# Shaping a nanobody against TonB

The target is TonB from an Acetobacteraceae bacterium, a member of a family that relays energy to outer-membrane transporters. The site of interest is a helix and the strands beside it.

The target sequence, which may be a single domain: MILGTGRVEGAVSRGVTRIDQRPPTYPYESRLRNEEGTVVLVLRVGTRGQVVDVQLLTSSGYRRLDAQAMQDAWTWRFNPKVENGQPVEATVRAPVTFRLTR

The starting nanobody: QVQLQESGGGLVQPGGSLRLSCAASGSGDPLDLMGWYRQVPGKERELVATISVEGNPHFADSARGRFTISRGNAKNTVYLQMNNLKPEDTAVYYCWSLDVSTGTGPTWGQGTQVTVSS

Predicted structure:
Amino acid sequence: MILGTGRVEGAVSRGVTRIDQRPPTYPYESRLRNEEGTVVLVLRVGTRGQVVDVQLLTSSGYRRLDAQAMQDAWTWRFNPKVENGQPVEATVRAPVTFRLTR
Amino acid sequence: QVQLQESGGGLVQPGGSLRLSCAASGSGDPLDLMGWYRQVPGKERELVATISVEGNPHFADSARGRFTISRGNAKNTVYLQMNNLKPEDTAVYYCWSLDVSTGTGPTWGQGTQVTVSS
């Protein structure tokens, strides 16, 4: 960012980003029952890019979808947040949308 | 209000096996997710395994192939069978459960120590 002609700090700062972009697992029973919606999760991403906590912020309206989204979120991997050259814990808001094809 | 009680930890030699058990009380319905995390002092906790109310498991890479997970929905119990244990499996293992109807995060147990050392 500020990398002109001046001395650059020895540290890099960047936000957390998700490494994998797999679509959510759609529960079979949810497909049969035409359940759709968006689950909004709050994740804590640790210094190694692993998810260390998952909280439900907004329900999809369907328990099965909510649980599936939370189970999938524990498997996600991130590039960790970096401040001054050090990986730090970050909080990430993650919407997960379940939509049946038309 | 869900409460979790772990058991089954202990000292074991490399290559050995342990079975962890956890019972949840305070819920009449099967919990949406149950599972296990572990934490080495001074490090962040990490996932070991989860299992859904339908019995669908997920394992961390470090556990896949060596550990299995099962649950009893009638009593909200979860079990972690750990085989071929290695020194790097030494950690405090926490039972973990989620009831999505509460709108809050998961409930954690107090932990049980697993030590793998010769």

Nothing here is measured in a lab: both the structures and the verdict on each mutation come from computer prediction. Each variant is made from the template, the best design so far, and compared with it. Numbering is sequential along each chain and follows no antibody scheme.

## The CDR3 and CDR2 loops

The first variant carries T104N in CDR3. The starting nanobody cannot be placed reliably on TonB, so T104 has no contacts to describe. The variant ranks lower and is dropped. Its placement is also uncertain, leaving no structural explanation.

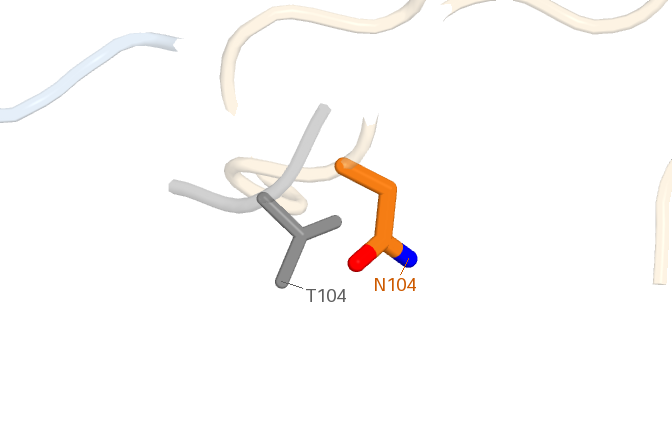
T104N, with the old side chain gray and the new one orange; target residues, blue in close-ups, are too distant to appear here. Only one of the repeated predictions is pictured each time, with dashes for its possible hydrogen bonds; only those that persist from model to model count as bonds in the text.

P57A replaces a CDR2 proline, likewise without defined contacts. It comes out ahead in the prediction and becomes the template. The nanobody now has a defined pose, yet A57 only grazes the target's Q71. Removing proline's backbone constraint may help neighboring residues settle against the helix.

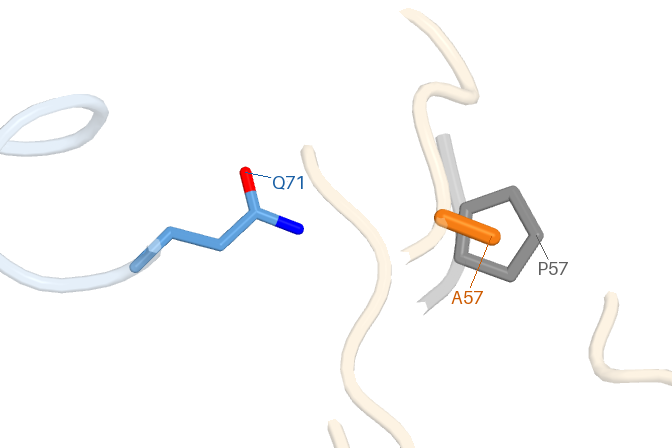
P57A beside the target's Q71.

G105R puts arginine where a CDR3 glycine brushes TonB's Q55. Predicted binding is essentially unchanged, and the template stays. R105 rests against Q55, and the binder's T104 gains packing and a backbone hydrogen bond with the target's L56, so added contacts need not bring an advantage.

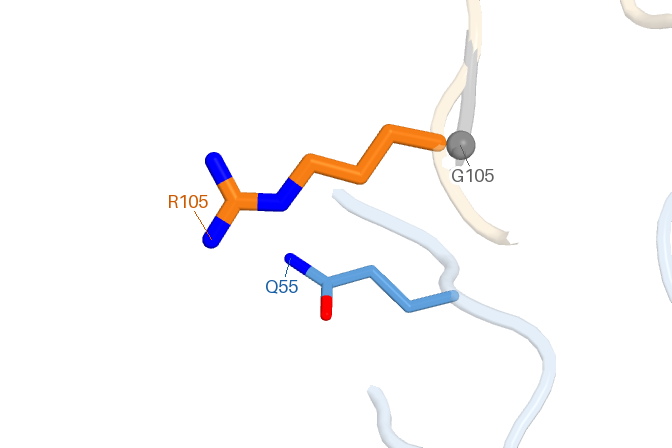
G105R beside the target's Q55.

## Facing the helix

L33F enlarges a CDR1 leucine that lies against the target's M70 and Q71. It scores below the template. The nanobody shifts, bringing F33 onto TonB's V42, Q55, L56 and L57, while framework residues Y37 and E44 lose contacts with the target's W74, G46 and T47. The ring probably does not fit where leucine sits.

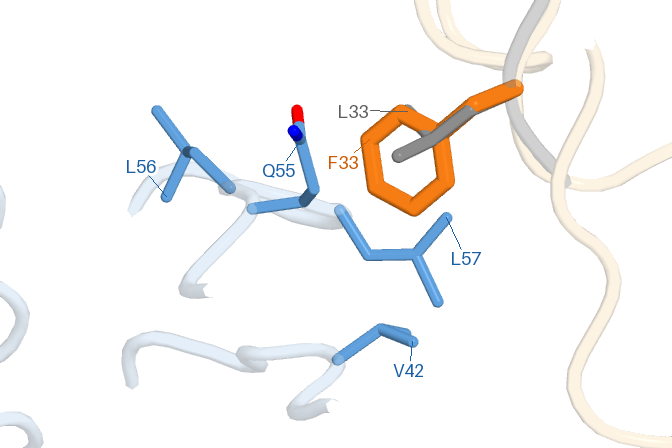
L33F with target residues V42, Q55, L56 and L57, the template overlaid on the variant's pose.

Next, D32I is paired with L98M. In CDR1, D32 touches the target's A67 and forms a salt bridge with R63; in CDR3, L98 meets the target's M70. Predicted binding is reduced. I32 keeps the packing and M98 also reaches TonB's L56, but the binder's salt bridges to R63, from both D32 and D99, disappear. Lost charge pairing is a plausible cause, though neither mutation is tested alone.

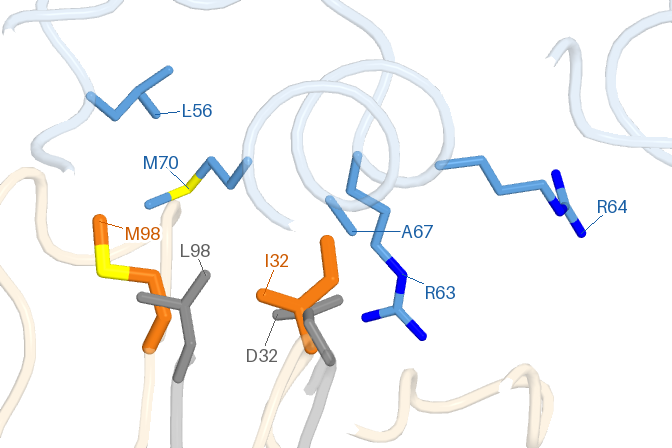
D32I and L98M among target residues L56, R63, R64, A67 and M70.

P30N and L33I alter CDR1, where P30 skims the target's R63 and L33 contacts M70 and Q71. The pair comes out behind. N30 packs against R63 and makes a backbone hydrogen bond to it, while I33 trades M70 for A67. Losing M70 may outweigh the new bond.

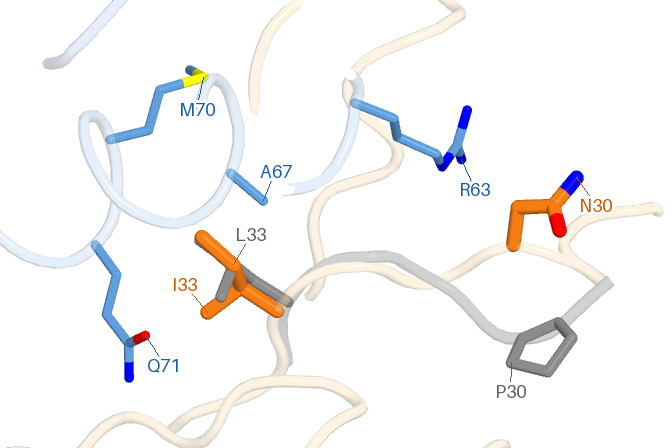
P30N and L33I with target residues R63, A67, M70 and Q71.

L33S swaps the same leucine, on TonB's M70 and Q71, for a small polar residue. It is predicted to impair binding. S33 hydrogen-bonds to Q71 but leaves M70, and the binder's E44 lets go of the target's G46 and T47. New packing elsewhere apparently does not compensate.

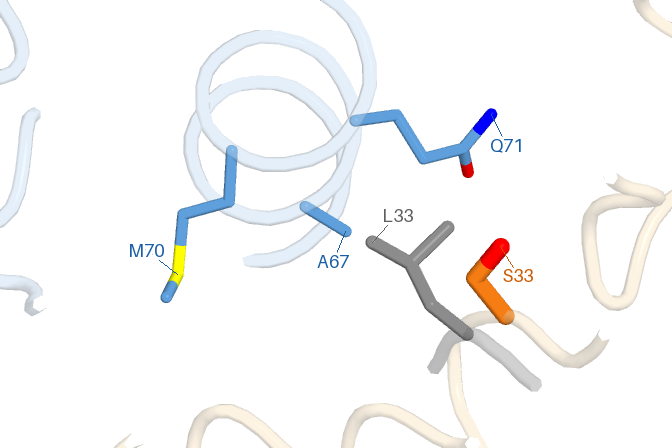
L33S near the target's A67, M70 and Q71.

## Around the helix's arginines

D32W and S101E replace the aspartate that contacts TonB's R63 and A67 and a CDR3 serine that just reaches R63. The variant ranks far lower, with no reliable pose. Exchanging a salt bridge for a bulky ring could be responsible, but the two effects cannot be separated.

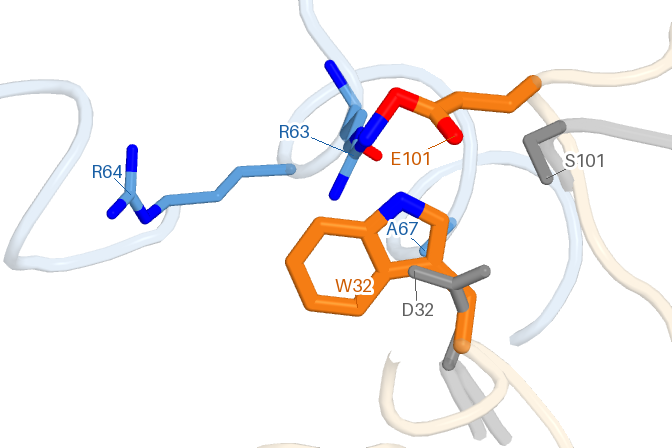
D32W and S101E with target residues R63, R64 and A67.

V100D introduces a charge where a CDR3 valine nestles against the target's R63, D66 and A67. Predicted binding is greatly reduced, and the placement becomes uncertain. Although R63 offers an opposite charge, aspartate may be repelled by D66 and costly to shield from water.

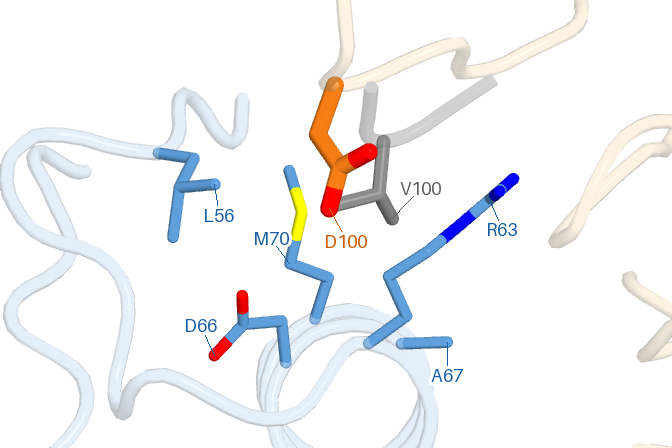
V100D with target residues L56, R63, D66, A67 and M70.

V100Y puts an aromatic ring at that same contact with TonB's R63, D66 and A67. It scores far below the template. No dependable pose emerges, perhaps because tyrosine is too large for the space.

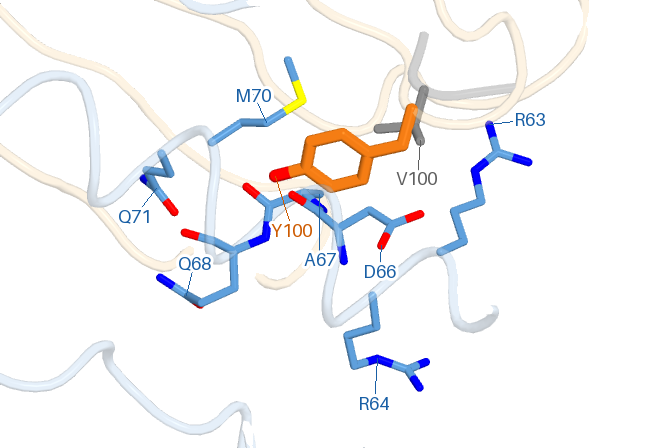
V100Y overlaid on the template's pose, near target residues including R63, D66, A67 and M70.

E54K comes with G105H. CDR2's E54 forms a salt bridge with the target's R64, while G105 lightly touches Q55. This variant falls far behind and cannot be placed with confidence. Lysine facing arginine suggests repulsion, though the histidine may contribute too.

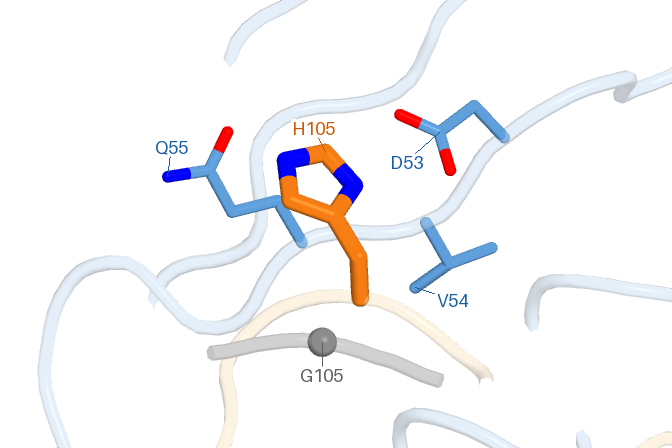
G105H with target residues D53, V54 and Q55.

D32G removes the side chain that pairs with TonB's R63, and L98F enlarges the leucine on its M70. Together they are predicted to impair binding severely, leaving no trustworthy contacts. A lost salt bridge, a looser loop or crowding could each play a part.

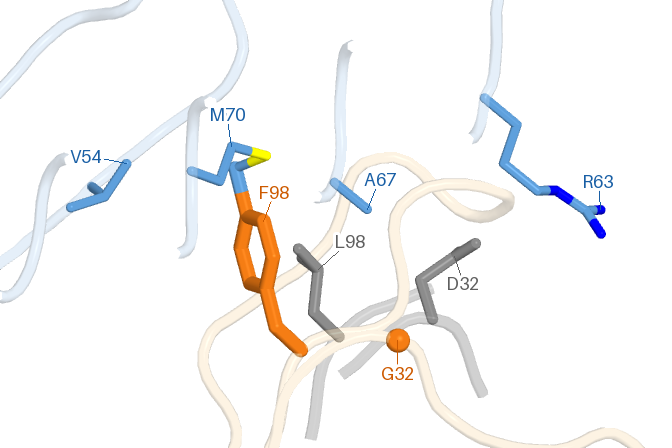
D32G and L98F with target residues V54, R63, A67 and M70.

## Along the helix and its neighboring strand

H58K changes a CDR2 histidine lying against the target's Q71, D72 and T75. Predicted binding is improved, and this becomes the template. K58 keeps the Q71 contact, forms a salt bridge with D72 and hydrogen-bonds to T25, while the framework's L47 gains contact with T75. A longer, reliably positive side chain probably suits D72 better.

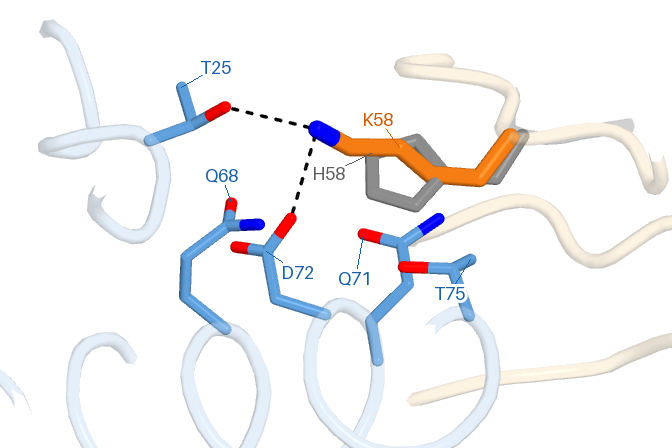
H58K among target residues T25, Q68, Q71, D72 and T75.

V100L and G105R arrive together in CDR3. In this template, V100 touches TonB's R63 and A67, and G105 grazes Q55. The variant ranks higher, and both mutations are carried forward. L100 also reaches the target's D66, while R105 packs against Q55 and forms a salt bridge with D53. The binder's T104 gains packing and a backbone hydrogen bond with the target's L56, although D32 slips off A67. G105R made little difference on an earlier template, so the gain may reflect leucine's reach or the combination.

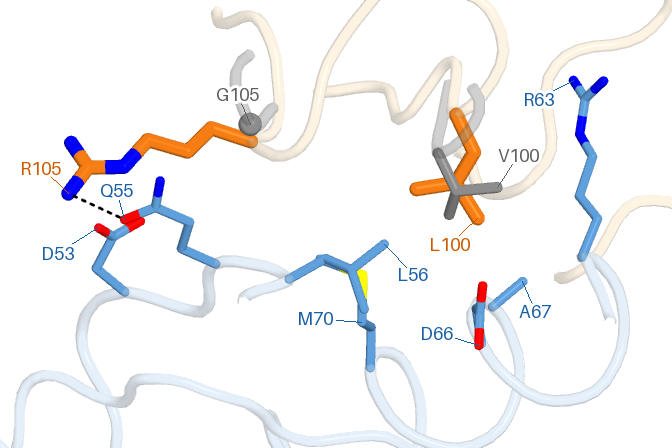
V100L and G105R with target residues including D53, Q55, R63, D66 and A67.

L33G strips away the side chain resting on the target's M70 and Q71. It comes out behind. G33 hardly reaches Q71, which gains hydrogen bonds from the binder's D32 and S52 but loses contacts with T50, N56 and K58. The rearrangement seems a poor substitute for leucine's packing.

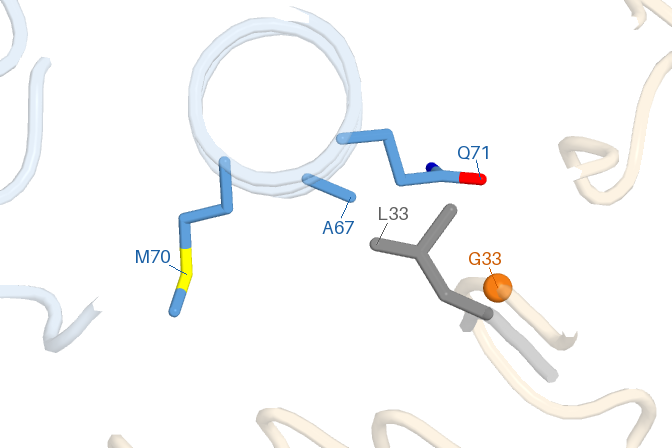
L33G near the target's A67, M70 and Q71.

L100W enlarges the leucine set against TonB's R63, D66 and A67. The variant ranks far lower and has no dependable pose. As with tyrosine, the likely problem is bulk.

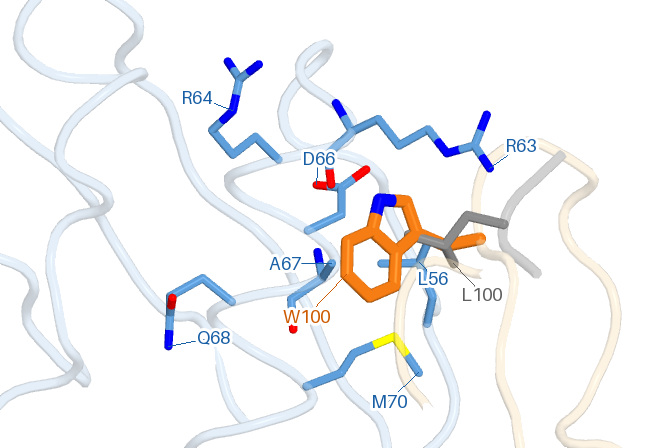
L100W overlaid on the template's pose, near target residues including R63, D66, A67 and M70.

S101D is combined with T104N. S101 brushes the target's R63, while T104 hydrogen-bonds to Q55 and pairs backbones with L56. The variant scores about level with the template and is not kept. D101 gains a salt bridge with R63, and N104 preserves the backbone pairing and adds a hydrogen bond to L56. However, the Q55 hydrogen bond goes, as does L100's contact with the target's D66, so gains and losses may cancel.

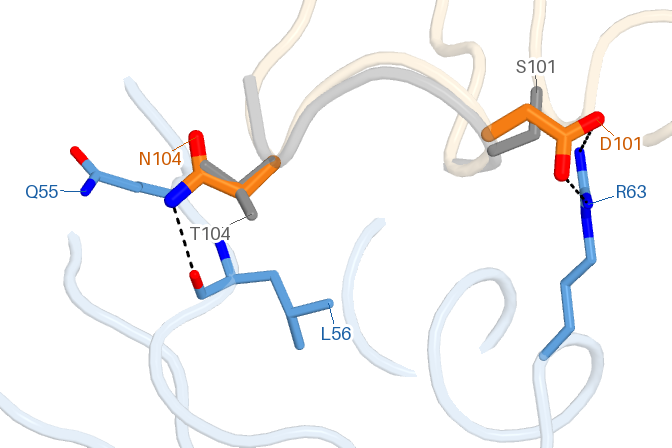
S101D and T104N with target residues Q55, L56 and R63.

L33I, now alone, reshapes the side chain on TonB's M70 and Q71. Predicted binding is reduced. I33 again contacts A67 and Q71 but misses M70, suggesting that shape matters even when size and hydrophobicity are preserved.

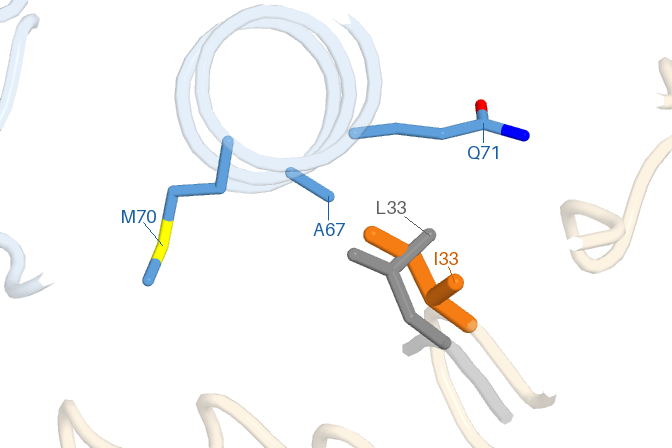
L33I near the target's A67, M70 and Q71.

L33N and K58H replace the leucine on the target's M70 and Q71 and the lysine engaging T25, Q71 and D72. The pair scores below the template. N33 touches Q71 and hydrogen-bonds to A67's backbone but leaves M70. H58 loses T25 and holds D72 through a hydrogen bond in place of the salt bridge. Either change could explain the result.

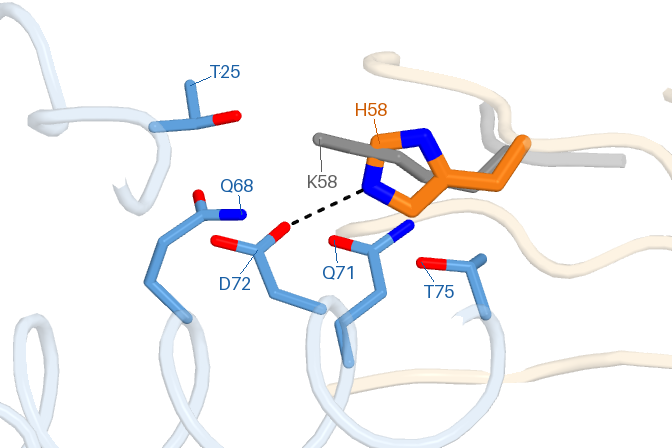
K58H among target residues T25, Q68, Q71, D72 and T75.

## The whole interface

The best design carries P57A, H58K, V100L and G105R. It ranks far above the start and has a confidently predicted interface.

Its sequence: QVQLQESGGGLVQPGGSLRLSCAASGSGDPLDLMGWYRQVPGKERELVATISVEGNAKFADSARGRFTISRGNAKNTVYLQMNNLKPEDTAVYYCWSLDLSTGTRPTWGQGTQVTVSS

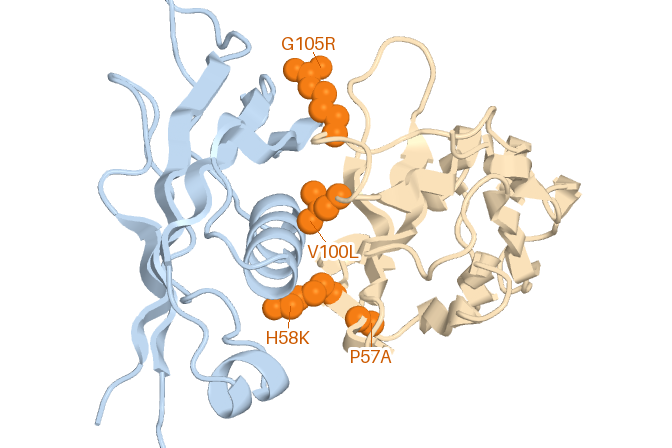
The final complex, with TonB pale blue, the nanobody pale orange and side chains that differ from the start as orange spheres.

The predictions favor aliphatic side chains against TonB's helix: the binder's L33 and L98 on M70, and L100 on R63, D66 and A67. Every replacement tried at 33 loses the M70 contact and ranks lower. The binder's Y37, L47, W96 and P106 gather around the target's W74, though no variant tests them.

Around this center, the favored design matches charges. The binder's D32 and D99 pair with the target's R63, E54 with R64, K58 with D72, and R45 and R105 with D53. Alanine is preferred over proline at binder position 57, and either threonine or asparagine at 104 can pair backbones with the target's L56.

The predictions argue against replacing the binder's L33 or putting aspartate or a large aromatic at 100. They also disfavor removing the acidic side chains at 32 and 54, although that evidence comes only from paired mutations.